The target is a bacterial type II secretion system protein E domain-containing protein, possibly just one domain of it, and the starting design is an 80-residue minibinder. All structures and outcomes here are computed rather than measured, with each effect resting on how a model rates the predicted interface.

Target sequence: MGIEPFLVASSVEAGMAQRLWVRTICPNCTEEQKVDRDYLRQINCPEHIIESGTFHHGVGCEDCRQQGYQGRLAIYEMLVMSEAIRPLILKREASSVIGQAAISEGMRTLRDDGWQKVVDGKTTIEEILRVTMSDEHLKDE

Starting design: QEVEIDGNTLFVRRPIASREEFLEIRRRLMALFMQPPPDGDDDGVLVMLFRRRDGNTVYVEVMVSGNRAELRRFRDVALQ

Structure prediction before any mutation:
Amino acid sequence: MGIEPFLVASSVEAGMAQRLWVRTICPNCTEEQKVDRDYLRQINCPEHIIESGTFHHGVGCEDCRQQGYQGRLAIYEMLVMSEAIRPLILKREASSVIGQAAISEGMRTLRDDGWQKVVDGKTTIEEILRVTMSDEHLKDE
Amino acid sequence: QEVEIDGNTLFVRRPIASREEFLEIRRRLMALFMQPPPDGDDDGVLVMLFRRRDGNTVYVEVMVSGNRAELRRFRDVALQ
């Protein structure tokens, strides 16, 4: 989430929104790919997507110079500081705890928006991991 | 009111009269945030918004991290 407690501590109310970029699968070489269910669980893919989602990738073509990607799209996170979330931020709770509370209140996270765009065939698992996983699971830098 | 751009960070602070004014500013900022960026901006954007009391005055504060074109767009909306 990235909101520092000192910014929140004296505010009456607060909100945060973040927009990051992922590459879009090339439309001229898109193909469905099968992904191992155990791998999906390892990377914390939402269970409903593991059960019924389809995944795509770009195989590479002349239009994308064999990259499999053409263009970019945004993934979004939006958080409104609720009475439930404020104390979690002030106590410096883990990002996963704050994220789960936000999700339970119907707010959008980068993770959920990214996974939706993966199942919509717009981007790849690799792209959402690249932009989101370093924030959540960075341990040995 | 205060407006600062320092590197890739914008800060806007302006007095507001009511929570409704805060919510209107929030609505405008989020509408801009949801627009596709011009020229395929690939730096990303982080927007933070606060309603803050300082003495007898309530302020809206907007902090944006992003490239200069995005900072100017958010500045213009925040000052409306």
């Amino acid at each position: 989430m990235g909101i520092e407690p000192f910014l929140v501590a004296s505010s009456v109310e607060a909100g945060m929104a973040q927009r990051l970029w992922v590459r879009t699968i090339c439309p001229n070489c898109t193909e469905e790919q099968k992904v191992d269910r155990d791998y999906l669980r390892q990377i914390n893919c939402p269970e409903h997507i593991i059960e019924s989602g389809t995944f795509h990738h770009g195989v590479g073509c002349e239009d994308c110079r064999q990259q499999g990607y053409q263009g970019r799209l945004a993934i979004y996170e939006m958080l409104v500081m609720s009475e439930a979330i404020r104390p979690l931020i002030l106590k410096r709770e883990a990002s996963s705890v704050i994220g789960q509370a936000a999700i339970s209140e119907g707010m959008r996270t980068l993770r959920d928006d990214g996974w939706q765009k993966v199942v919509d065939g717009k981007t790849t698992i690799e792209e959402i991991l690249r932009v989101t996983m370093s924030d959540e699971h960075l341990k040995d830098e | 009111q205060e407006v600062e751009i320092d590197g890739n960070t914008l800060f806007v602070r302006r007095p507001i009269a009511s929570r409704e004014e805060f919510l209107e500013i929030r609505r405008r900022l989020m509408a801009l945030f949801m627009q596709p960026p011009p020229d395929g901006d690939d730096d990303g954007v982080l927007v933070m918004l606060f309603r803050r009391r300082d003495g007898n005055t309530v302020y809206v504060e907007v902090m944006v991290s992003g490239n200069r074109a995005e900072l100017r767009r958010f500045r213009d909306v925040a000052l409306q």

The binder lays its third strand alongside a target strand. Binder Val45, Val47, Leu49 and Arg51 make backbone hydrogen bonds along the target stretch from Val12 to Arg19, while binder Phe50, Arg52 and Met63 meet the neighbouring target helix around Leu7. The binder's first helix also lies against the target, reaching from target Glu13 to Tyr76. Both chains have an arginine at position 19: the binder's pairs with target Glu13, and the target's with binder Glu70.

## Step 1: R19E

Binder Arg19, in the first helix, rests against target Glu13 and forms a salt bridge with it. In the R19E variant, the predicted bond with the target is much weaker than in the incumbent, the best design so far. The variant cannot be placed reliably, so its contacts are unknown. The likely cause is that an attraction to Glu13 gives way to a like charge.

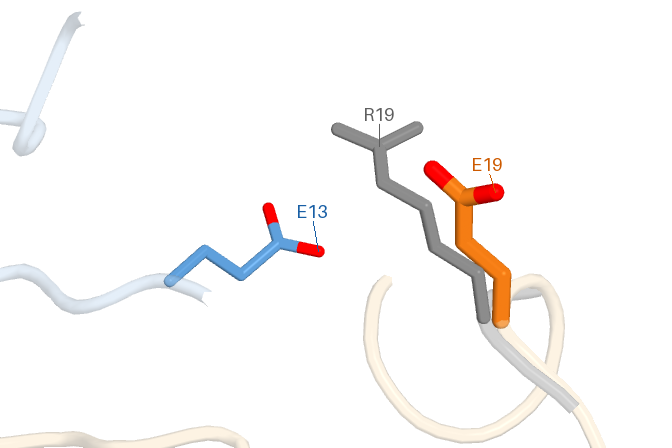
R19E is overlaid on the earlier pose beside target Glu13, with the old side chain gray, the new one orange and the target blue. Dashes in these pictures mark polar contacts in a single prediction; some don't hold up in repeat predictions, and the text doesn't count them.

## Step 2: R19N and L32Q

This step replaces binder Arg19, the partner of target Glu13, and Leu32, which sits in the same helix and only grazes target Arg19. After R19N and L32Q, the computed affinity is far lower. Again no trustworthy pose emerges. The missing positive charge is a plausible cause, though this step alone cannot separate the substitutions.

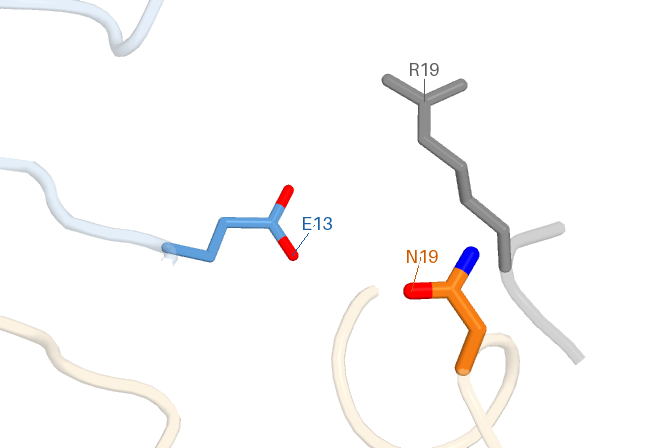
R19N is shown with target Glu13.

## Step 3: R19N

Asparagine now replaces the salt-bridging binder Arg19 with Leu32 left intact. On this prediction, R19N would make binding much weaker, and the pose remains uncertain. The substitution is therefore damaging without L32Q. A short, neutral amide probably supplies neither the reach nor the charge that suits target Glu13.

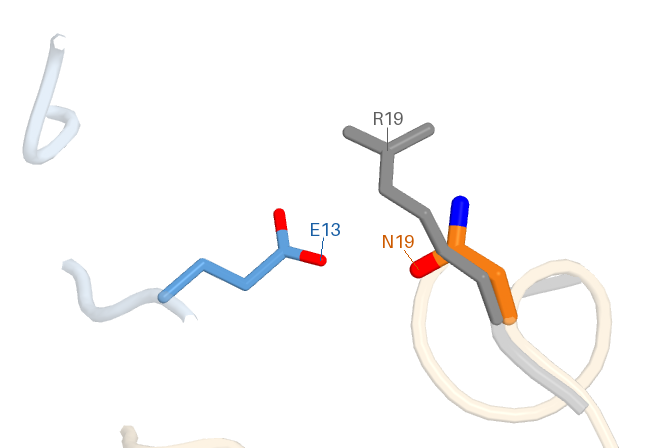
R19N is overlaid on the earlier pose beside target Glu13.

## Step 4: R51Y

Binder Arg51, in the third strand, contacts target Val12 and Glu13, bonds to their backbone and makes another salt bridge to Glu13. In the R51Y variant, modelled binding is weaker than in the incumbent. Tyrosine preserves the backbone bonds and local packing but loses the salt bridge, and binder Met63 leaves target Leu7. This suggests that charge matters here too.

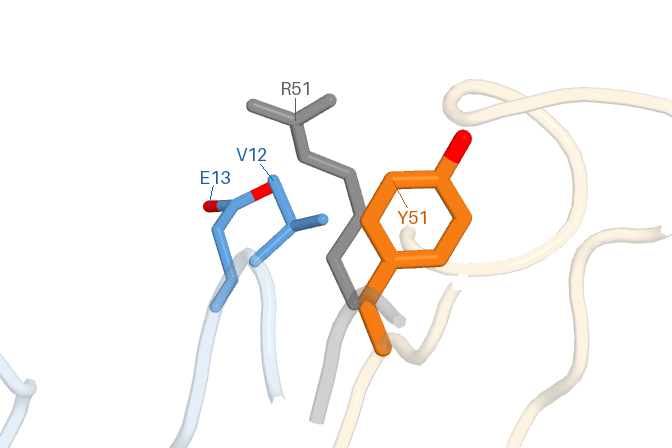
R51Y is shown with target Val12 and Glu13.

## Step 5: R53Y

Binder Arg53, further along the third strand, has only marginal contact with target Val12. After R53Y, the predicted affinity is higher, and the variant becomes the incumbent. Tyr53 settles against Val12 and forms a backbone hydrogen bond with target Ser10, while binder Met30 shifts from target Ala17 to Met78. An aromatic ring probably covers the nonpolar valine better than arginine does and may help the strands pair.

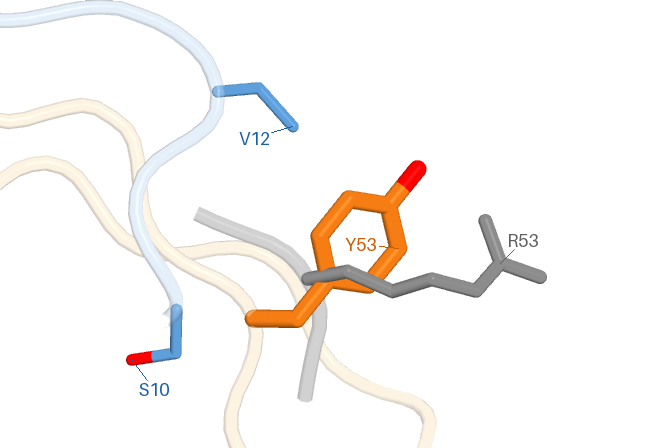
R53Y is shown with target Ser10 and Val12.

## Step 6: R52F

Binder Arg52 hydrogen-bonds to target Ser10 and to the backbone of Phe6 and Leu7, and lies against Leu7, Ser10 and Ser11. On this prediction, R52F would make binding weaker. Phe52 instead packs and pairs with target Val12 and Glu13, displacing several contacts of binder Arg51. The strand appears to slip locally, perhaps because phenylalanine cannot donate the side-chain hydrogen bonds that hold it at the end of the target helix.

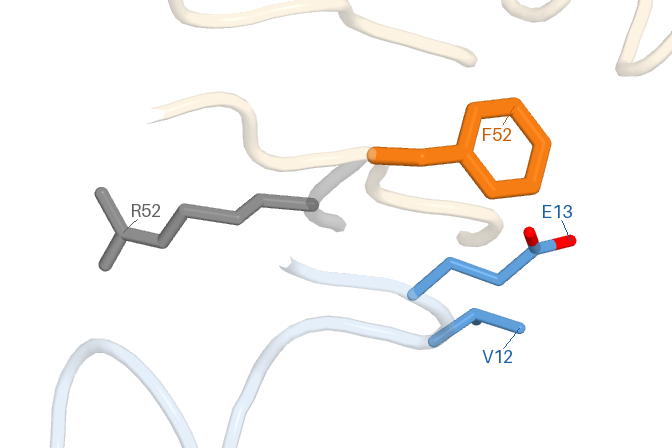
R52F is shown with target Val12 and Glu13, with the old binder overlaid on the new pose.

## Step 7: F33N and G40A

Binder Phe33, in the first helix, touches target Ala17, Gln18, Arg19, Tyr76 and Met78, with a backbone hydrogen bond to that arginine. Binder Gly40, in the following loop, just brushes target Arg72. In the F33N and G40A variant, the predicted bond with the target is stronger than in the incumbent, and both substitutions are carried forward.

Asn33 retains the Ala17 contact and the backbone bond, and adds a hydrogen bond to the Gln18 backbone. Ala40 meets target Trp21 and bonds through its backbone to Arg72. Binder Arg26 and Met30 gain packing, although binder Pro37 leaves Trp21 and binder Asp42 loses a salt bridge to Arg72. The new polar bond or a less flexible loop could explain the gain, but neither substitution is tested alone.

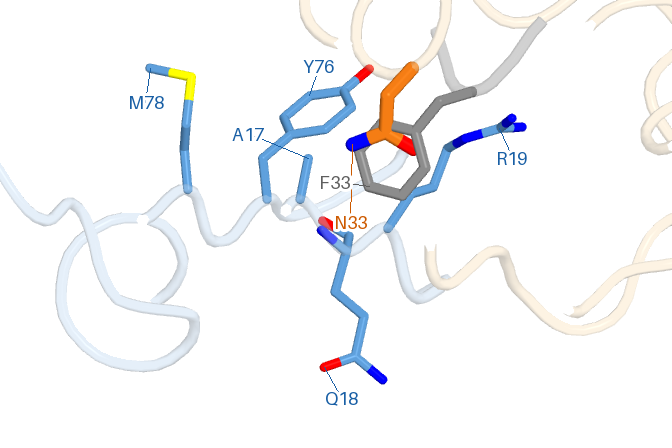
F33N is shown with target Ala17, Gln18, Arg19, Tyr76 and Met78.

## Step 8: D43A

Binder Asp43, in the same loop, scarcely reaches target Leu20 and Trp21. After D43A, the computed affinity is higher, making this the incumbent. Ala43 itself only skims target Arg19 and Trp21. However, the backbone of binder Asp41 now bonds to target Trp21 and Arg72, and binder Met34 reaches target Met78. Some contacts go, including that of binder Ala40 with Trp21. The benefit seems indirect: removing one charge from a run of aspartates may let the loop settle differently.

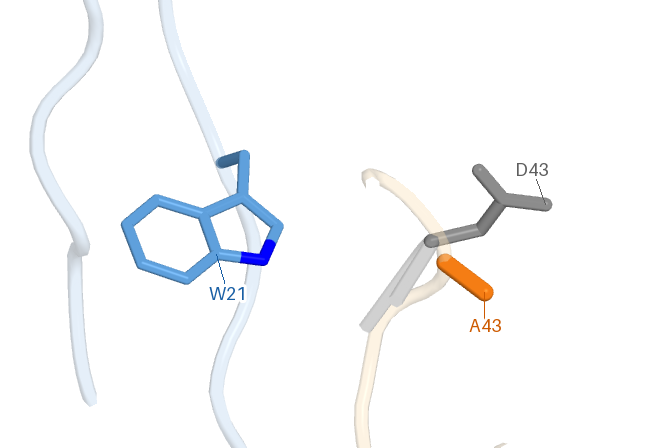
D43A is shown with target Trp21.

## Step 9: F22W and R51K

Binder Phe22, in the first helix, and Arg51 both lie against target Glu13, the arginine forming a salt bridge. On this prediction, F22W with R51K would make binding much weaker. Trp22 gains a hydrogen bond to Glu13, but Lys51 makes no salt bridge and loses the contacts with target Val12. Lysine may lack arginine's reach, or the larger ring may disturb the site; their effects cannot be separated.

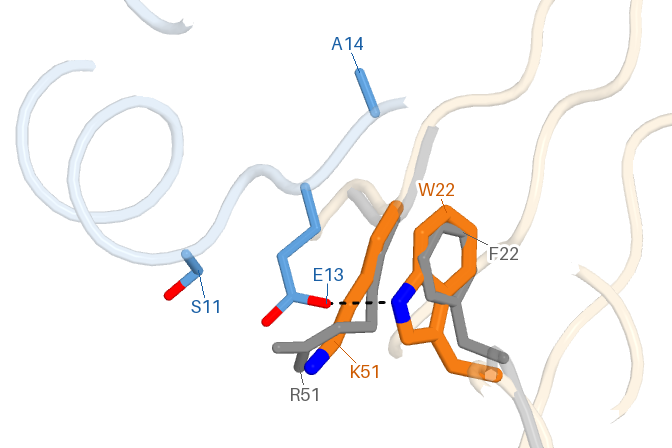
R51K and F22W are shown with target Ser11, Glu13 and Ala14, with the old binder overlaid on the new pose.

## Step 10: R19E and V45Q

Binder Arg19 pairs with target Glu13, while binder Val45, in the third strand, touches target Arg19 and bonds to its backbone. In the R19E and V45Q variant, modelled binding is far weaker than in the incumbent. Gln45 keeps the contacts of valine, but Glu19 puts a negative charge beside Glu13. Since R19E alone is damaging in step 1, the charge reversal is the likelier cause.

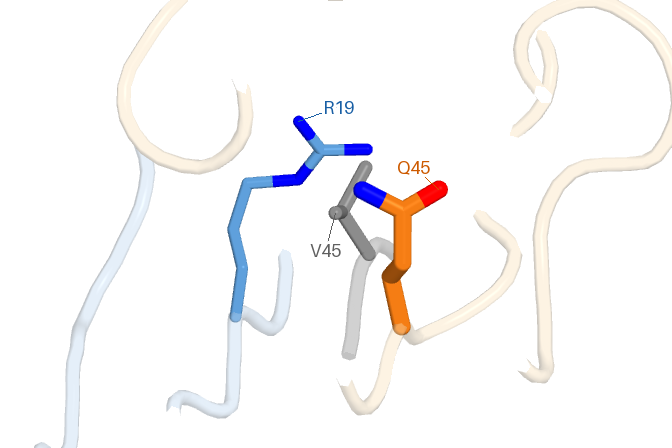
V45Q is shown with target Arg19.

## Step 11: R19V

A small nonpolar side chain replaces binder Arg19 opposite target Glu13. After R19V, the expected affinity is much lower. Val19 hardly reaches Glu13, packing on target Ile3, Leu7 and Met78 thins, and binder Arg73 comes close to the like charge of target Arg19. Acidic, polar and nonpolar replacements all fare badly, pointing to the lost salt bridge as their shared problem.

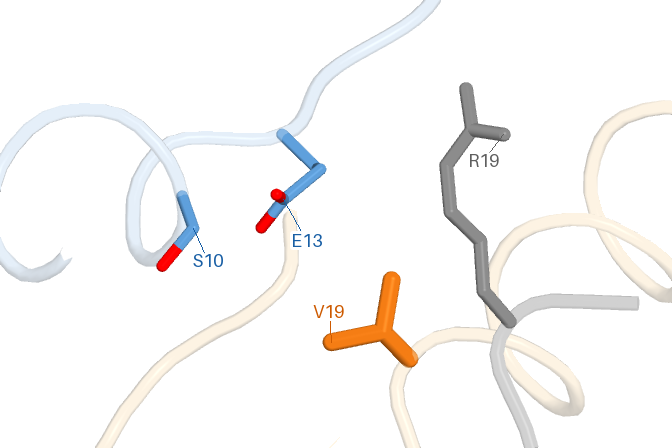
R19V is shown with target Ser10 and Glu13.

## Step 12: A40E

Binder Ala40 bonds to target Arg72 through its backbone. On this prediction, A40E would make binding much weaker. Glu40 forms no salt bridge with the arginine and only grazes it. The backbone bonds from binder positions 40 and 41 disappear, and new contacts by binder Gln35, Pro37 and Val47 do not compensate. Another negative charge probably reshapes this already acidic loop.

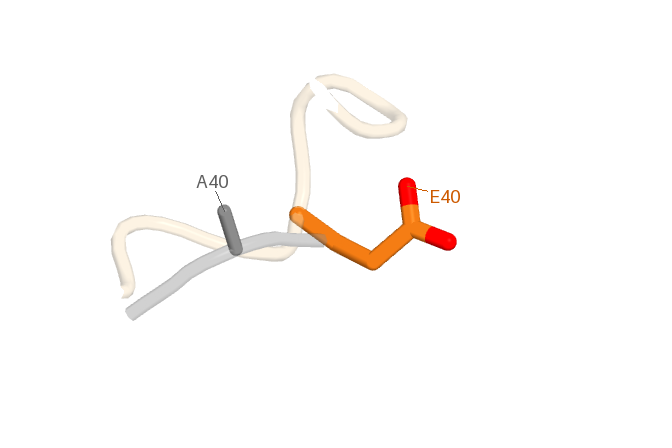
A40E is shown with the old binder overlaid on the new pose and no target residue near enough to draw.

## Step 13: M34F and F50I

Binder Met34, in the first helix, contacts target Tyr76 and Met78. Binder Phe50, in the third strand, covers target Ile3, Leu7, Val8, Ser11 and Ala14. In the M34F and F50I variant, the predicted bond with the target is weaker than in the incumbent. Phe34 moves to target Trp21, and Ile50 retains only Leu7 and Ser11. Both positions give up nonpolar contacts, so either could be responsible.

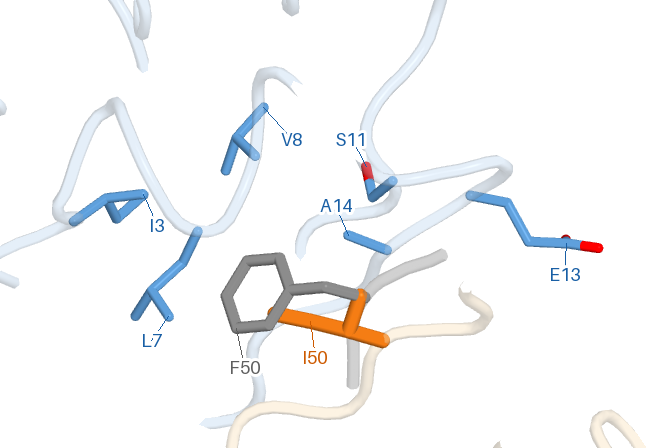
F50I is shown with target Ile3, Leu7, Val8, Ser11, Glu13 and Ala14.

## Step 14: R26F and R52Q

Binder Arg26, in the first helix, touches target Val80, while binder Arg52 hydrogen-bonds to target Leu7 and Ser10 and rests on Ser11. After R26F and R52Q, the computed affinity is far lower. Phe26 spreads over target Gly15, Met78 and Val80, but Gln52 keeps only the Ser11 contact, and binder Met30 and Asn33 lose contacts. The missing hydrogen bonds may outweigh the added packing, or the new ring may itself displace the binder helix.

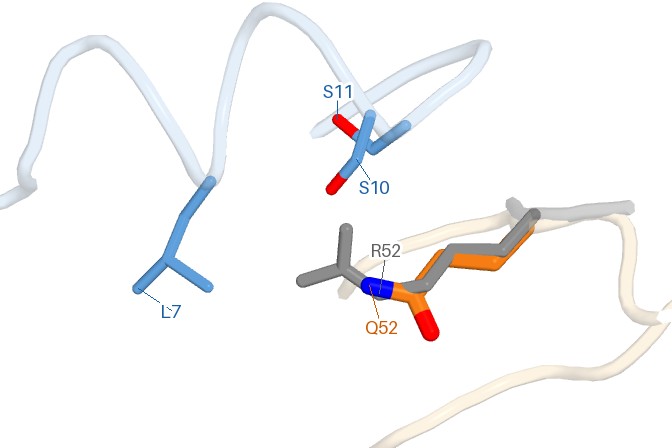
R52Q is shown with target Leu7, Ser10 and Ser11.

## Step 15: L49F

Binder Leu49, in the third strand, sits against target Gly15 and pairs with its backbone. On this prediction, L49F would make binding weaker. Phe49 keeps those contacts and adds target Ala14, Met16 and Met78. Yet binder Arg26, Met30 and Asn33 lose their respective contacts with target Val80, Gly15 and Ala17. The larger ring seems to win its space at the expense of the first helix.

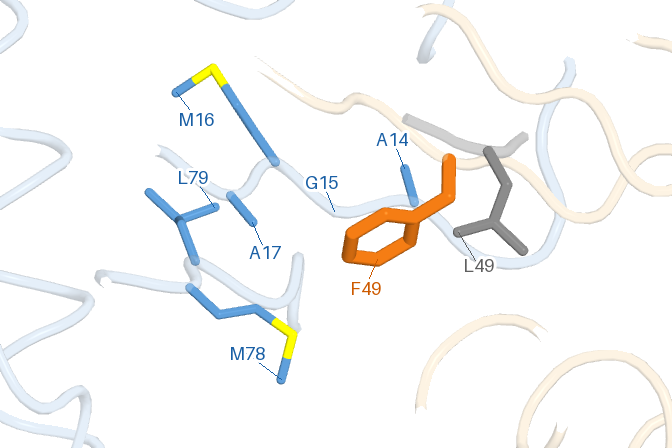
L49F is shown with target Ala14, Gly15, Met16, Ala17, Met78 and Leu79.

## Step 16: L23M

Binder Leu23, in the first helix, makes only glancing contact with target Glu13. In the L23M variant, modelled binding is weaker than in the incumbent. Met23 has no consistent contact with the target, and the contacts do not explain the decline.

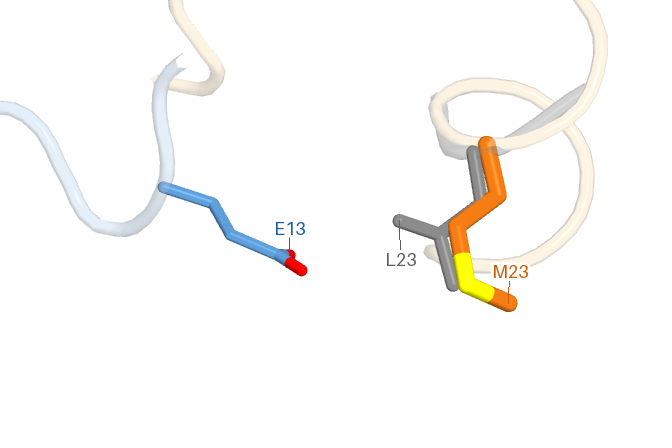
L23M is shown with target Glu13.

## Step 17: L46A and F50L

In the third strand, binder Leu46 lies on target Met16 and Gln18, and binder Phe50 covers the patch around target Leu7. After L46A and F50L, the predicted affinity is much lower. Ala46 loses Met16, Leu50 loses target Ile3, Leu7 and Val8, and binder Arg52 no longer bonds to the backbone of target Ser10. The smaller side chains probably leave nonpolar surface uncovered, though the share of each is unknown.

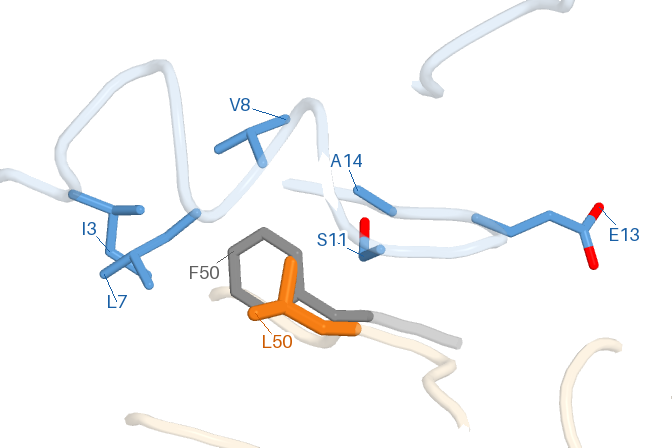
F50L is shown with target Ile3, Leu7, Val8, Ser11, Glu13 and Ala14.

## The final design

The best design carries F33N, G40A, D43A and R53Y, and its confidently modelled interface is predicted to be far better than the starting one.

Final sequence: QEVEIDGNTLFVRRPIASREEFLEIRRRLMALNMQPPPDADDAGVLVMLFRRYDGNTVYVEVMVSGNRAELRRFRDVALQ

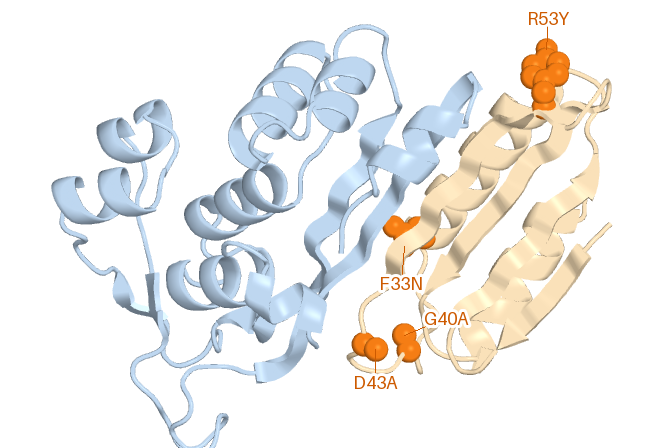
The final complex shows the target in pale blue and the binder in pale orange, with the side chains that differ from the start as orange spheres.

## What this target wants

The predictions favor a binder strand that pairs with the target through positions 45, 47, 49 and 51. They favor arginine at binder positions 19 and 51 to engage target Glu13, and at 52 to hydrogen-bond to the end of the target helix. Tyrosine at binder position 53 suits target Val12. Binder Met34, Leu46 and Phe50 appear worth keeping for their nonpolar packing, though that evidence comes from paired substitutions. Binder Asn33 and Ala40 are favored as a pair, and Ala43 is preferred to aspartate in a loop that reaches target Trp21 and Arg72 with its backbone.

The predictions argue against removing either salt bridge to target Glu13, placing an acid at binder position 40, or shrinking positions 46 and 50 together. They also prefer leucine to methionine at binder position 23, and to phenylalanine at 49, where extra local contact comes with losses along the binder's first helix.